# Mutational analysis of a nanobody designed against Ycf34

A strand-borne tryptophan, accompanied by aliphatic side chains and a polar helix, marks the site examined on the bacterial iron-sulfur protein Ycf34.

Target sequence: MCICVDCRWVDRCQAYHAVERQHGVDHLSDVPDFEPRSPRIHVSVMDLPGGGAGIEWDVRACSSFTPDPGRWGRLRPGQAVPD

Starting nanobody: DVQLVESGGGLVQAGGSLRLSCAASGFTIDEYDMYWGRQAPGKGREWVSGIILPGRYPAYASSVKGRFTISRDNAKNTLYLQMNNLKPEDTALYYCVKEYHPSGGGSYPYDHDVYWGQGTQVTVSS

Predicted starting complex, target first:
């Protein structure tokens, strides 16, 4: 699970914007203007149907993390928070 | 068409260094997330390092952090992995990996499919 969903910068963060793209999730903003200092990612490699391997990653620690619990949900009321 | 050609692998003693290169064609390397992966004998594929756009953040697996450095040369359209202080457990086939969608390609859903090169063998003897 990506910590960025509880970060005040989630709708401006360039790293989370890349997470959204990598996960096929709609962007909160098309013009993220916040560059985090040191996002630390966790990566999973998985087998794909029909062969080959895929890569999924999310942010699990970040030097710029600023807690704002529930921020993603407040920006998108009624939607499930992306994993 | 996309091609990723890895080179620079070889046999090296523990504590030694190697630099891997990935010559890319068919796309512009600075427009995509790029990774290095590896596969040790009898093991599954493992992510090693990546450069994530648009922040251009290098990231590393915990097992290689502090020893490996990912970089790129946009003029040569080439990705690099500098591997220092190599250990026998680093023995693997090393792959250059390209993210499927460009960083500026919008918010379209995509699967986690990525492009893997053919790999270059790294063997670290103790």
């Amino acid at each position: 699970m990506c910590i960025c969903v509880d970060c005040r910068w989630v709708d401006r963060c360039q790293a989370y914007h890349a997470v959204e793209r990598q996960h096929g999730v709609d962007h909160l903003s098309d013009v993220p203007d916040f560059e985090p200092r040191s996002p630390r990612i966790h990566v999973s490699v998985m087998d794909l149907p029909g062969g080959g391997a895929g890569i999924e990653w999310d942010v699990r620690a970040c030097s710029s993390f600023t807690p704002d619990p529930g921020r993603w949900g407040r920006l998108r009321p009624g939607q499930a928070v992306p994993d | 068409d996309v091609q990723l050609v890895e080179s620079g692998g070889g046999l090296v003693q523990a504590g030694g260094s190697l630099r891997l290169s990935c010559a890319a064609s068919g796309f512009t390397i600075d427009e995509y997330d790029m990774y290095w992966g590896r596969q040790a004998p009898g093991k599954g594929r493992e992510w090693v390092s990546g450069i994530i756009l648009p922040g251009r953040y290098p990231a590393y697996a915990s097992s290689v952090k502090g020893r490996f450095t990912i970089s790129r040369d946009n003029a040569k359209n080439t990705l690099y992995l500098q591997m220092n202080n190599l250990k026998p457990e680093d023995t693997a086939l090393y792959y250059c990996v390209k993210e499927y969608h460009p960083s500026g390609g919008g918010s379209y859903p995509y699967d986690h499919d990525v492009y893997w090169g053919q790999g270059t063998q790294v063997t670290v003897s103790s």

Structures are predicted and binding outcomes inferred from them; nothing is measured. Numbering is sequential along each chain, and residues belong to the nanobody unless marked as the target's.

Initially, Tyr35, Trp47, Ile52, Val114 and Trp116 cover the strand surface around target Ile55 and Trp57, while Asp33 meets the helix. Each design is built on and compared with the baseline, the best design so far.

## 1. p.Ile52Tyr + p.Ser103Asn

Ile52 in CDR2 rests against target Ile41 and Trp57, and Ser103 in CDR3 grazes target Arg21. In prediction, the pair seems to hurt binding severely. No reliable pose emerges, possibly because tyrosine is too bulky here, and the starting design remains the baseline.

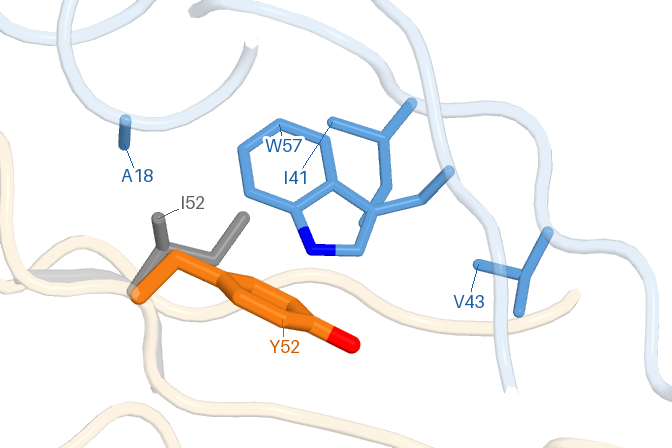
The p.Ile52Tyr mutation is overlaid on the earlier pose, with the old side chain gray, the new one orange, and target residues including Ile41 and Trp57 blue. These views use one predicted model apiece and draw its polar contacts as dashes; the description keeps to bonds found in a majority of the models.

## 2. p.Arg56Lys + p.Pro58Ile + p.Ser103Tyr

Arg56 and Pro58 in CDR2 lack stable contacts, and Ser103 grazes target Arg21. This variant's affinity is estimated to exceed the baseline's, and all three mutations are retained. Lys56 hydrogen-bonds to target Gln14 and lies against target Glu35, Tyr103 brushes target Gln14, and Ile58 stays unengaged. Lys65 also loses its proximity to the like-charged target Arg40. Improved polar complementarity may contribute, although no mutation is isolated.

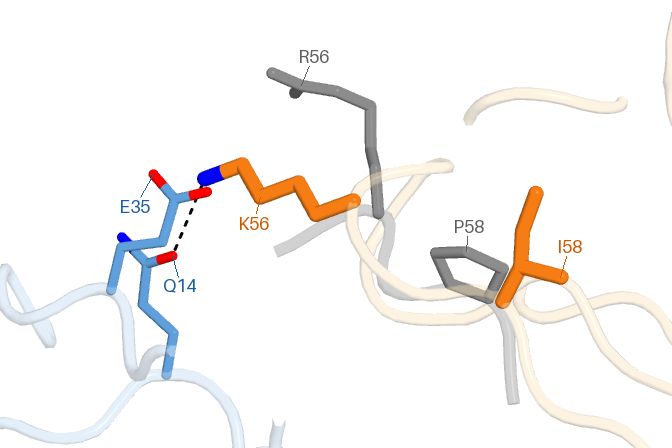
The p.Arg56Lys + p.Pro58Ile mutations appear with target Gln14 and Glu35.

## 3. p.Tyr57Met + p.Tyr108Gly

Tyr57 in CDR2 contacts target Pro36 and Pro39, hydrogen-bonding to the former's backbone, while Tyr108 in CDR3 leans on target Arg21. When it comes to this pair, predicted binding improves, and both mutations are kept. Met57 settles against target Pro39, Ile41 and Trp57, and Gly108 skims target Gly24. Flexible methionine may suit this nonpolar patch well enough to offset contacts lost by Ile52, Leu53 and Lys56, or glycine may let CDR3 settle better.

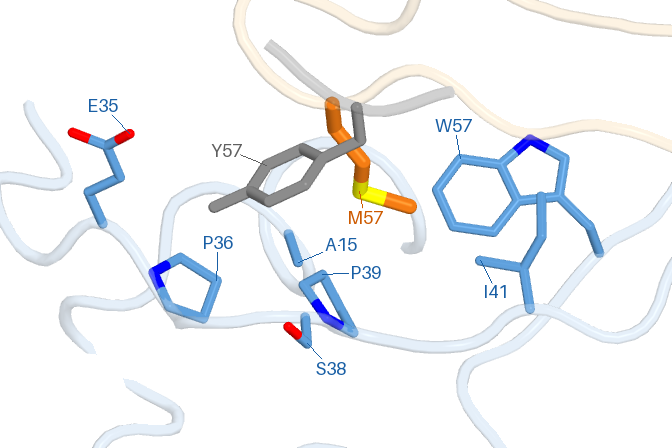
The p.Tyr57Met mutation appears with target Pro36, Pro39, Ile41 and Trp57.

## 4. p.Gly104Ser + p.Gly105Ser

In CDR3, Gly104 brushes target His17 and His27, and the Gly105 backbone hydrogen-bonds to the latter. The variant's modelled grip is looser than before, so the baseline stands. Neither serine engages firmly, the hydrogen bond disappears, and Met57 leaves target Trp57. The loop probably needs glycine's conformational freedom.

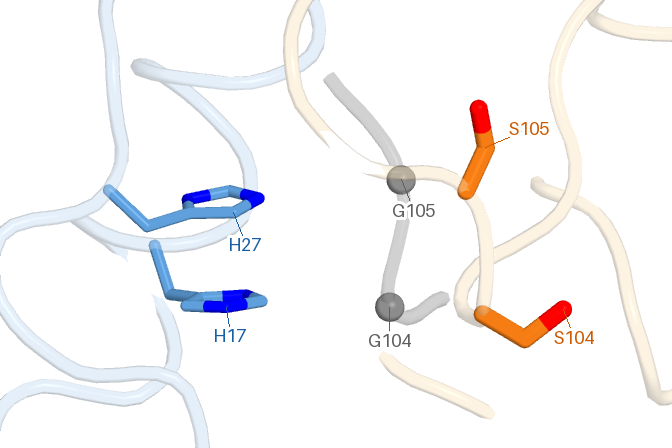
The p.Gly104Ser + p.Gly105Ser mutations appear with target His17 and His27.

## 5. p.Tyr35Phe + p.Asp113Phe

Tyr35 in CDR1 contacts target Ile55 and hydrogen-bonds to target Trp57, while Asp113 in CDR3 adjoins target Leu48. If both become phenylalanine, binding is expected to be poorer, and neither change is kept. The nonpolar contacts persist, but Phe35 cannot form the hydrogen bond, suggesting that the hydroxyl matters.

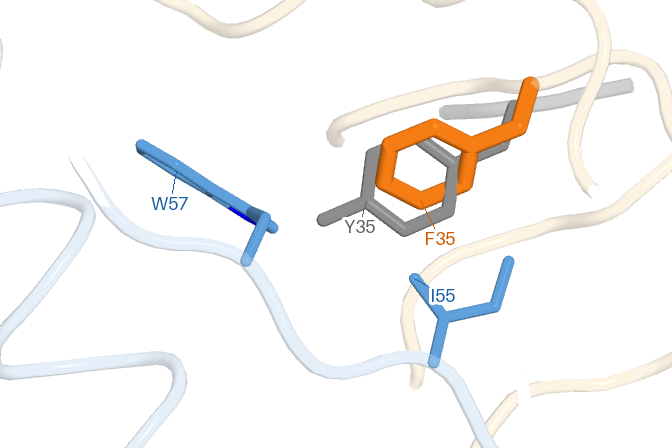
The p.Tyr35Phe mutation appears with target Ile55 and Trp57.

## 6. p.Ile52Val + p.Ser107Lys

Ile52 abuts target Trp57, and Ser107 in CDR3 hydrogen-bonds to target Asp26. Computed binding shows a loss relative to the baseline, which stands. Val52 still reaches target Trp57, while Lys107 lies along target Gly24 to Asp26 and forms a salt bridge with the aspartate. These contacts do not explain the loss.

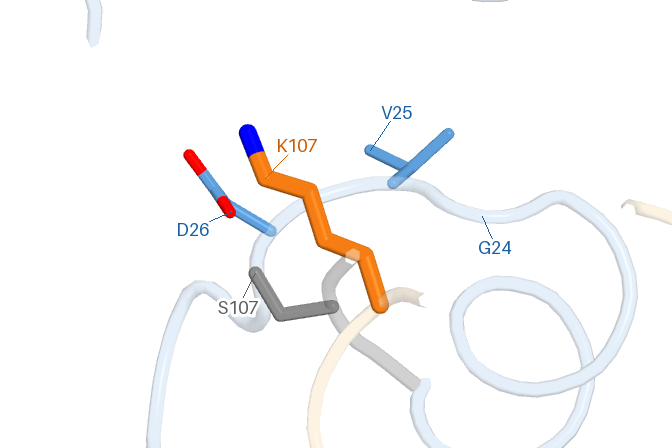
The p.Ser107Lys mutation appears with target Gly24, Val25 and Asp26.

## 7. p.Tyr35Val + p.Ile52Ala + p.Pro102Val

Tyr35 and Ile52 together cover target Ile55 and Trp57, while Pro102 in CDR3 grazes target Arg21. These mutations seem to hurt predicted binding greatly and are discarded. The nanobody cannot be placed reliably, plausibly because the smaller side chains at 35 and 52 leave the hydrophobic interface underfilled.

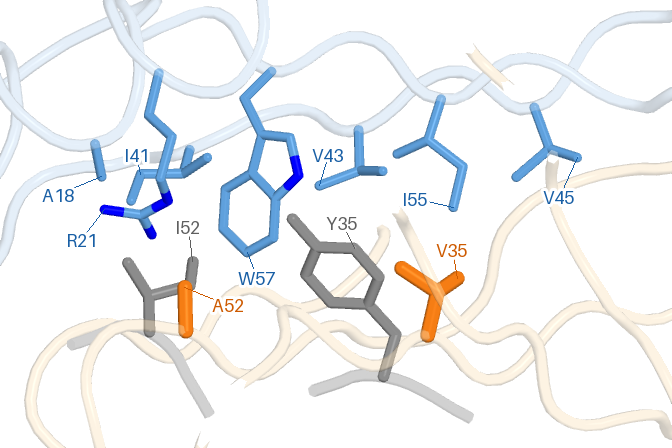
The p.Tyr35Val + p.Ile52Ala mutations are overlaid on the earlier pose with target Ile41, Ile55 and Trp57.

## 8. p.Val97Leu + p.Tyr103Ile + p.Tyr110Arg

In CDR3, Val97 skims target Ile55, the Tyr103 backbone hydrogen-bonds to target Arg21, and Tyr110 rests on target His23. Estimated affinity falls below that of the baseline, which is retained. Ile103 contacts target Arg21 without the bond, and Leu97 and Arg110 make only glancing contacts. Framework Arg45 gains a salt bridge to target Asp47, but Trp116 loses target Ile55 and its bond to the target Ala53 backbone, perhaps an unfavorable exchange.

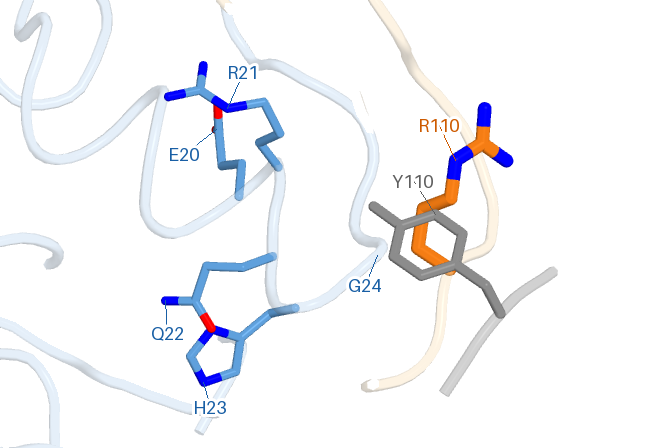
The p.Tyr110Arg mutation appears with target Arg21, His23 and Gly24.

## 9. p.Asp33Tyr + p.Glu99Asp + p.Ser107Asp

Asp33 in CDR1 forms a salt bridge with target Arg21, Glu99 in CDR3 contacts target Gln22, and Ser107 hydrogen-bonds to target Asp26. For this combination, predicted binding gets much worse, and the baseline stands. The pose shifts, with Tyr33 against the helix and target Trp57, Asp99 bonded to target Gln22, and Asp107 disengaged. The lost salt bridge and repulsion between Asp107 and target Asp26 may both contribute.

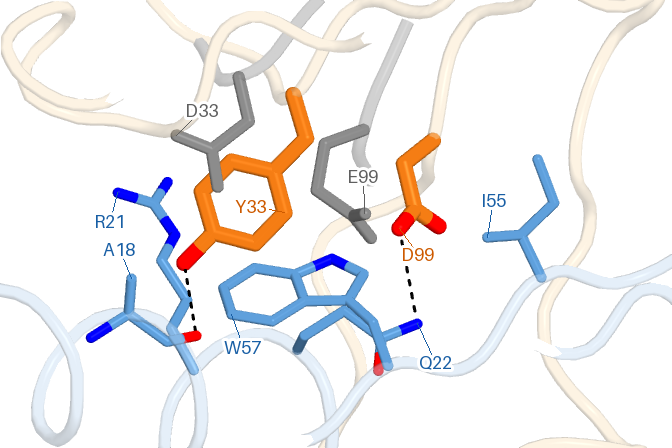
The p.Asp33Tyr + p.Glu99Asp mutations appear with target Ala18, Arg21, Gln22 and Trp57.

## 10. p.Lys56Gly + p.His112Asp

Lys56 now forms a salt bridge with target Glu35. His112 in CDR3 contacts target His23, Met46 and Glu56 and hydrogen-bonds to the backbones of target Gln22 and Ile55. The modelled grip is far looser than before, and both mutations are dropped. Gly56 has no stable partner and Asp112 merely brushes target Leu48, suggesting that two anchors are lost together.

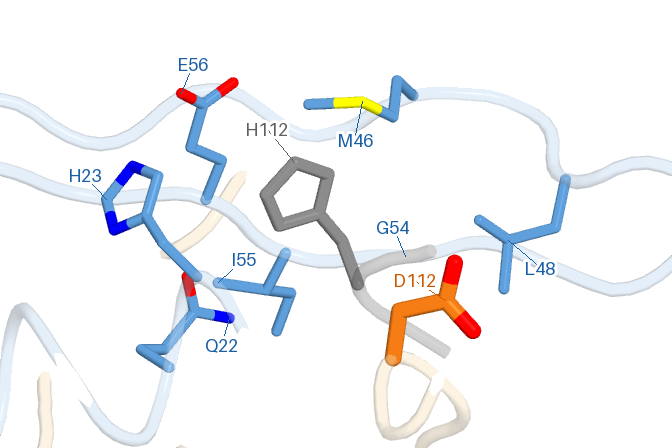
The p.His112Asp mutation appears with target His23, Met46, Ile55 and Glu56.

## 11. p.Asp33Gln + p.Asp113Ala

Asp33 pairs with target Arg21, and Asp113 adjoins target Leu48. If both acids are replaced, binding is expected to be poorer, so the baseline stays. Both new residues make only marginal contacts, and Met57 leaves target Trp57. The missing salt bridge is a likely contributor.

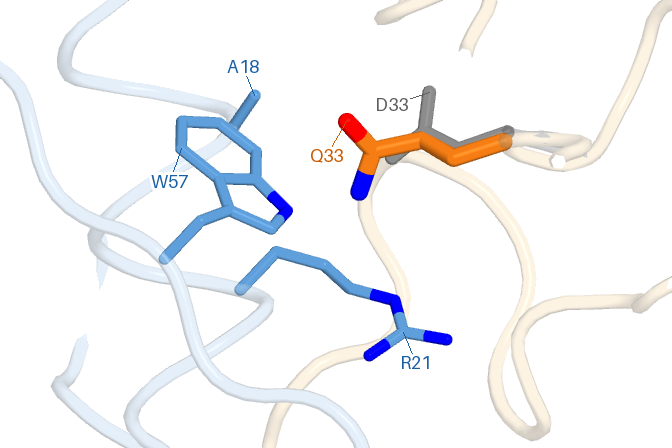
The p.Asp33Gln mutation appears with target Ala18, Arg21 and Trp57.

## 12. p.Tyr100Arg + p.Tyr110Lys

In CDR3, Tyr100 lacks a stable partner and Tyr110 rests on target His23. Computed binding shows a gain over the baseline, and both mutations are carried forward. Lys110 keeps that contact and adds a salt bridge to target Asp83, while Arg100 stays unengaged. Gly106 gains a backbone hydrogen bond with target Gly24, and Met57 reaches target Ala15. The new charge pair plausibly helps, though Arg100 could act indirectly.

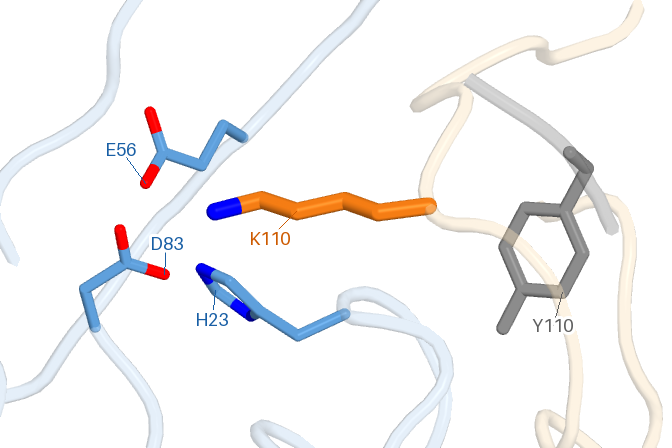
The p.Tyr110Lys mutation appears with target His23, Glu56 and Asp83, the old binder overlaid on the new pose.

## 13. p.Ile52Asp + p.His112Asp

Ile52 abuts target Trp57, while His112 nestles among target His23, Met46 and Gly54 to Glu56, pairing backbones with target Ile55. In prediction, these mutations seem to hurt binding severely, and neither is kept. No dependable pose results. Burying a charge at 52 is probably costly, and target Glu56 may repel Asp112.

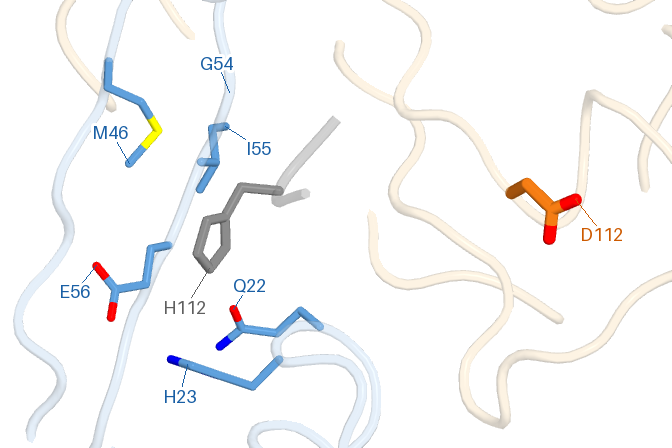
The p.His112Asp mutation is overlaid on the earlier pose with target His23, Met46, Ile55 and Glu56.

## 14. p.Gly104Val + p.Gly105Asp

Gly104 grazes target His27, to which the Gly105 backbone hydrogen-bonds. Affinity is estimated to be lower than that of the baseline, which stands. Neither replacement engages firmly, and the loop loses its bonds to target Gly24, Asp26 and His27. As with serine, added side chains probably distort the turn.

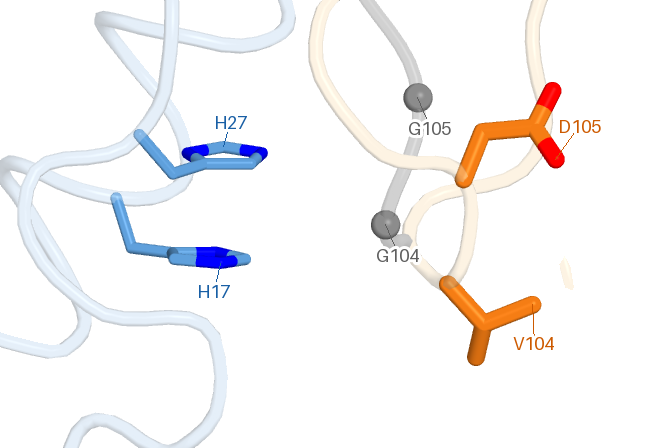
The p.Gly104Val + p.Gly105Asp mutations appear with target His17 and His27.

## 15. p.Asp33Arg + p.Lys110Glu

Asp33 and Lys110 form salt bridges with target Arg21 and Asp83, respectively. With both charges reversed, predicted binding gets much worse, and the design is set aside. Only glancing contacts replace the bridges, presumably because each residue now repels its former partner.

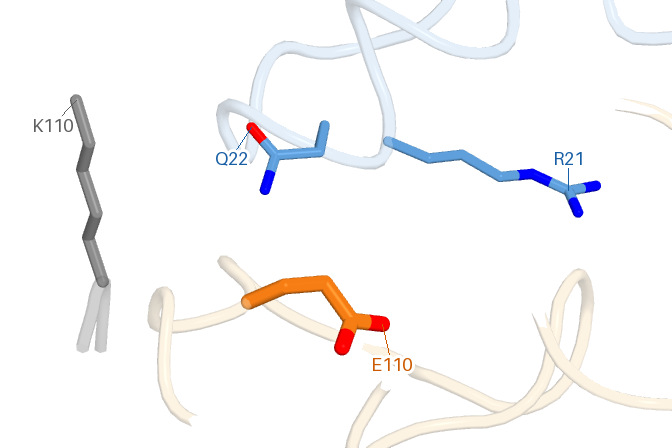
The p.Lys110Glu mutation appears with target Arg21 and Gln22, the old binder overlaid on the new pose.

## 16. p.Tyr35Asn + p.Glu99Asp + p.Gly108Leu

Tyr35 engages target Ile55 and Trp57, while Glu99 and Gly108 skim target Gln22 and Gly24, respectively. The modelled grip is far looser than before, and the baseline stands. Asp99 bonds to target Gln22, but Asn35 misses target Trp57, Leu108 is unengaged, and the pose shifts, separating Lys56 from target Glu35. Losing the tyrosine may again contribute.

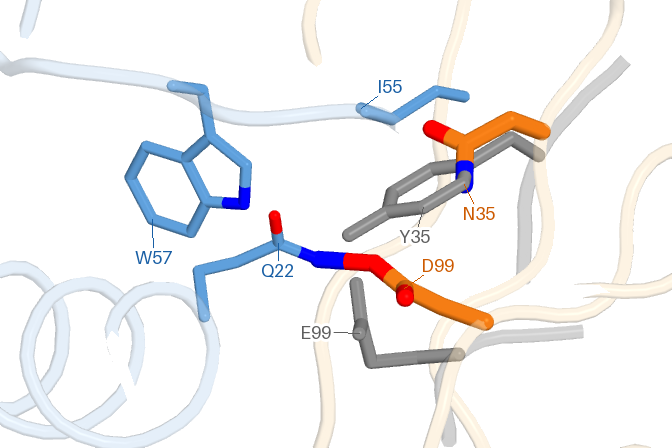
The p.Tyr35Asn + p.Glu99Asp mutations appear with target Gln22, Ile55 and Trp57.

## Preferences of the target

Design 12 is the best overall, with a confidently modelled interface and predicted binding far better than at the start. It carries p.Arg56Lys + p.Tyr57Met + p.Pro58Ile + p.Tyr100Arg + p.Ser103Tyr + p.Tyr108Gly + p.Tyr110Lys.

Final sequence: DVQLVESGGGLVQAGGSLRLSCAASGFTIDEYDMYWGRQAPGKGREWVSGIILPGKMIAYASSVKGRFTISRDNAKNTLYLQMNNLKPEDTALYYCVKERHPYGGGSGPKDHDVYWGQGTQVTVSS

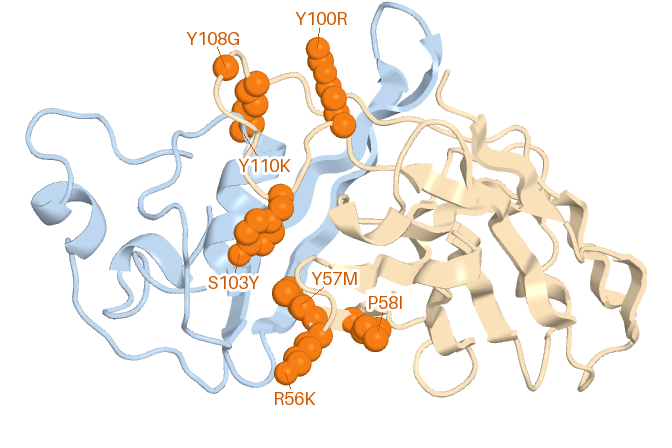
The final complex shows the target in pale blue, the binder in pale orange, and side chains differing from the start as orange spheres.

Because mutations come in groups, individual preferences remain inferences. Over target Ile41, Ile55 and Trp57, the predictions favor closely fitted, largely nonpolar side chains: Tyr35 with its hydroxyl, Ile52 and Met57, supported by framework Trp47 and Trp116. They also favor His112 along the target strand, an acid at 33 facing target Arg21, and lysines at 56 and 110 facing target Glu35 and Asp83. They disfavor adding side chains to Gly104 and Gly105, resizing or charging position 52, trimming Tyr35, placing an acid at 112, and removing or reversing the charges in these salt bridges.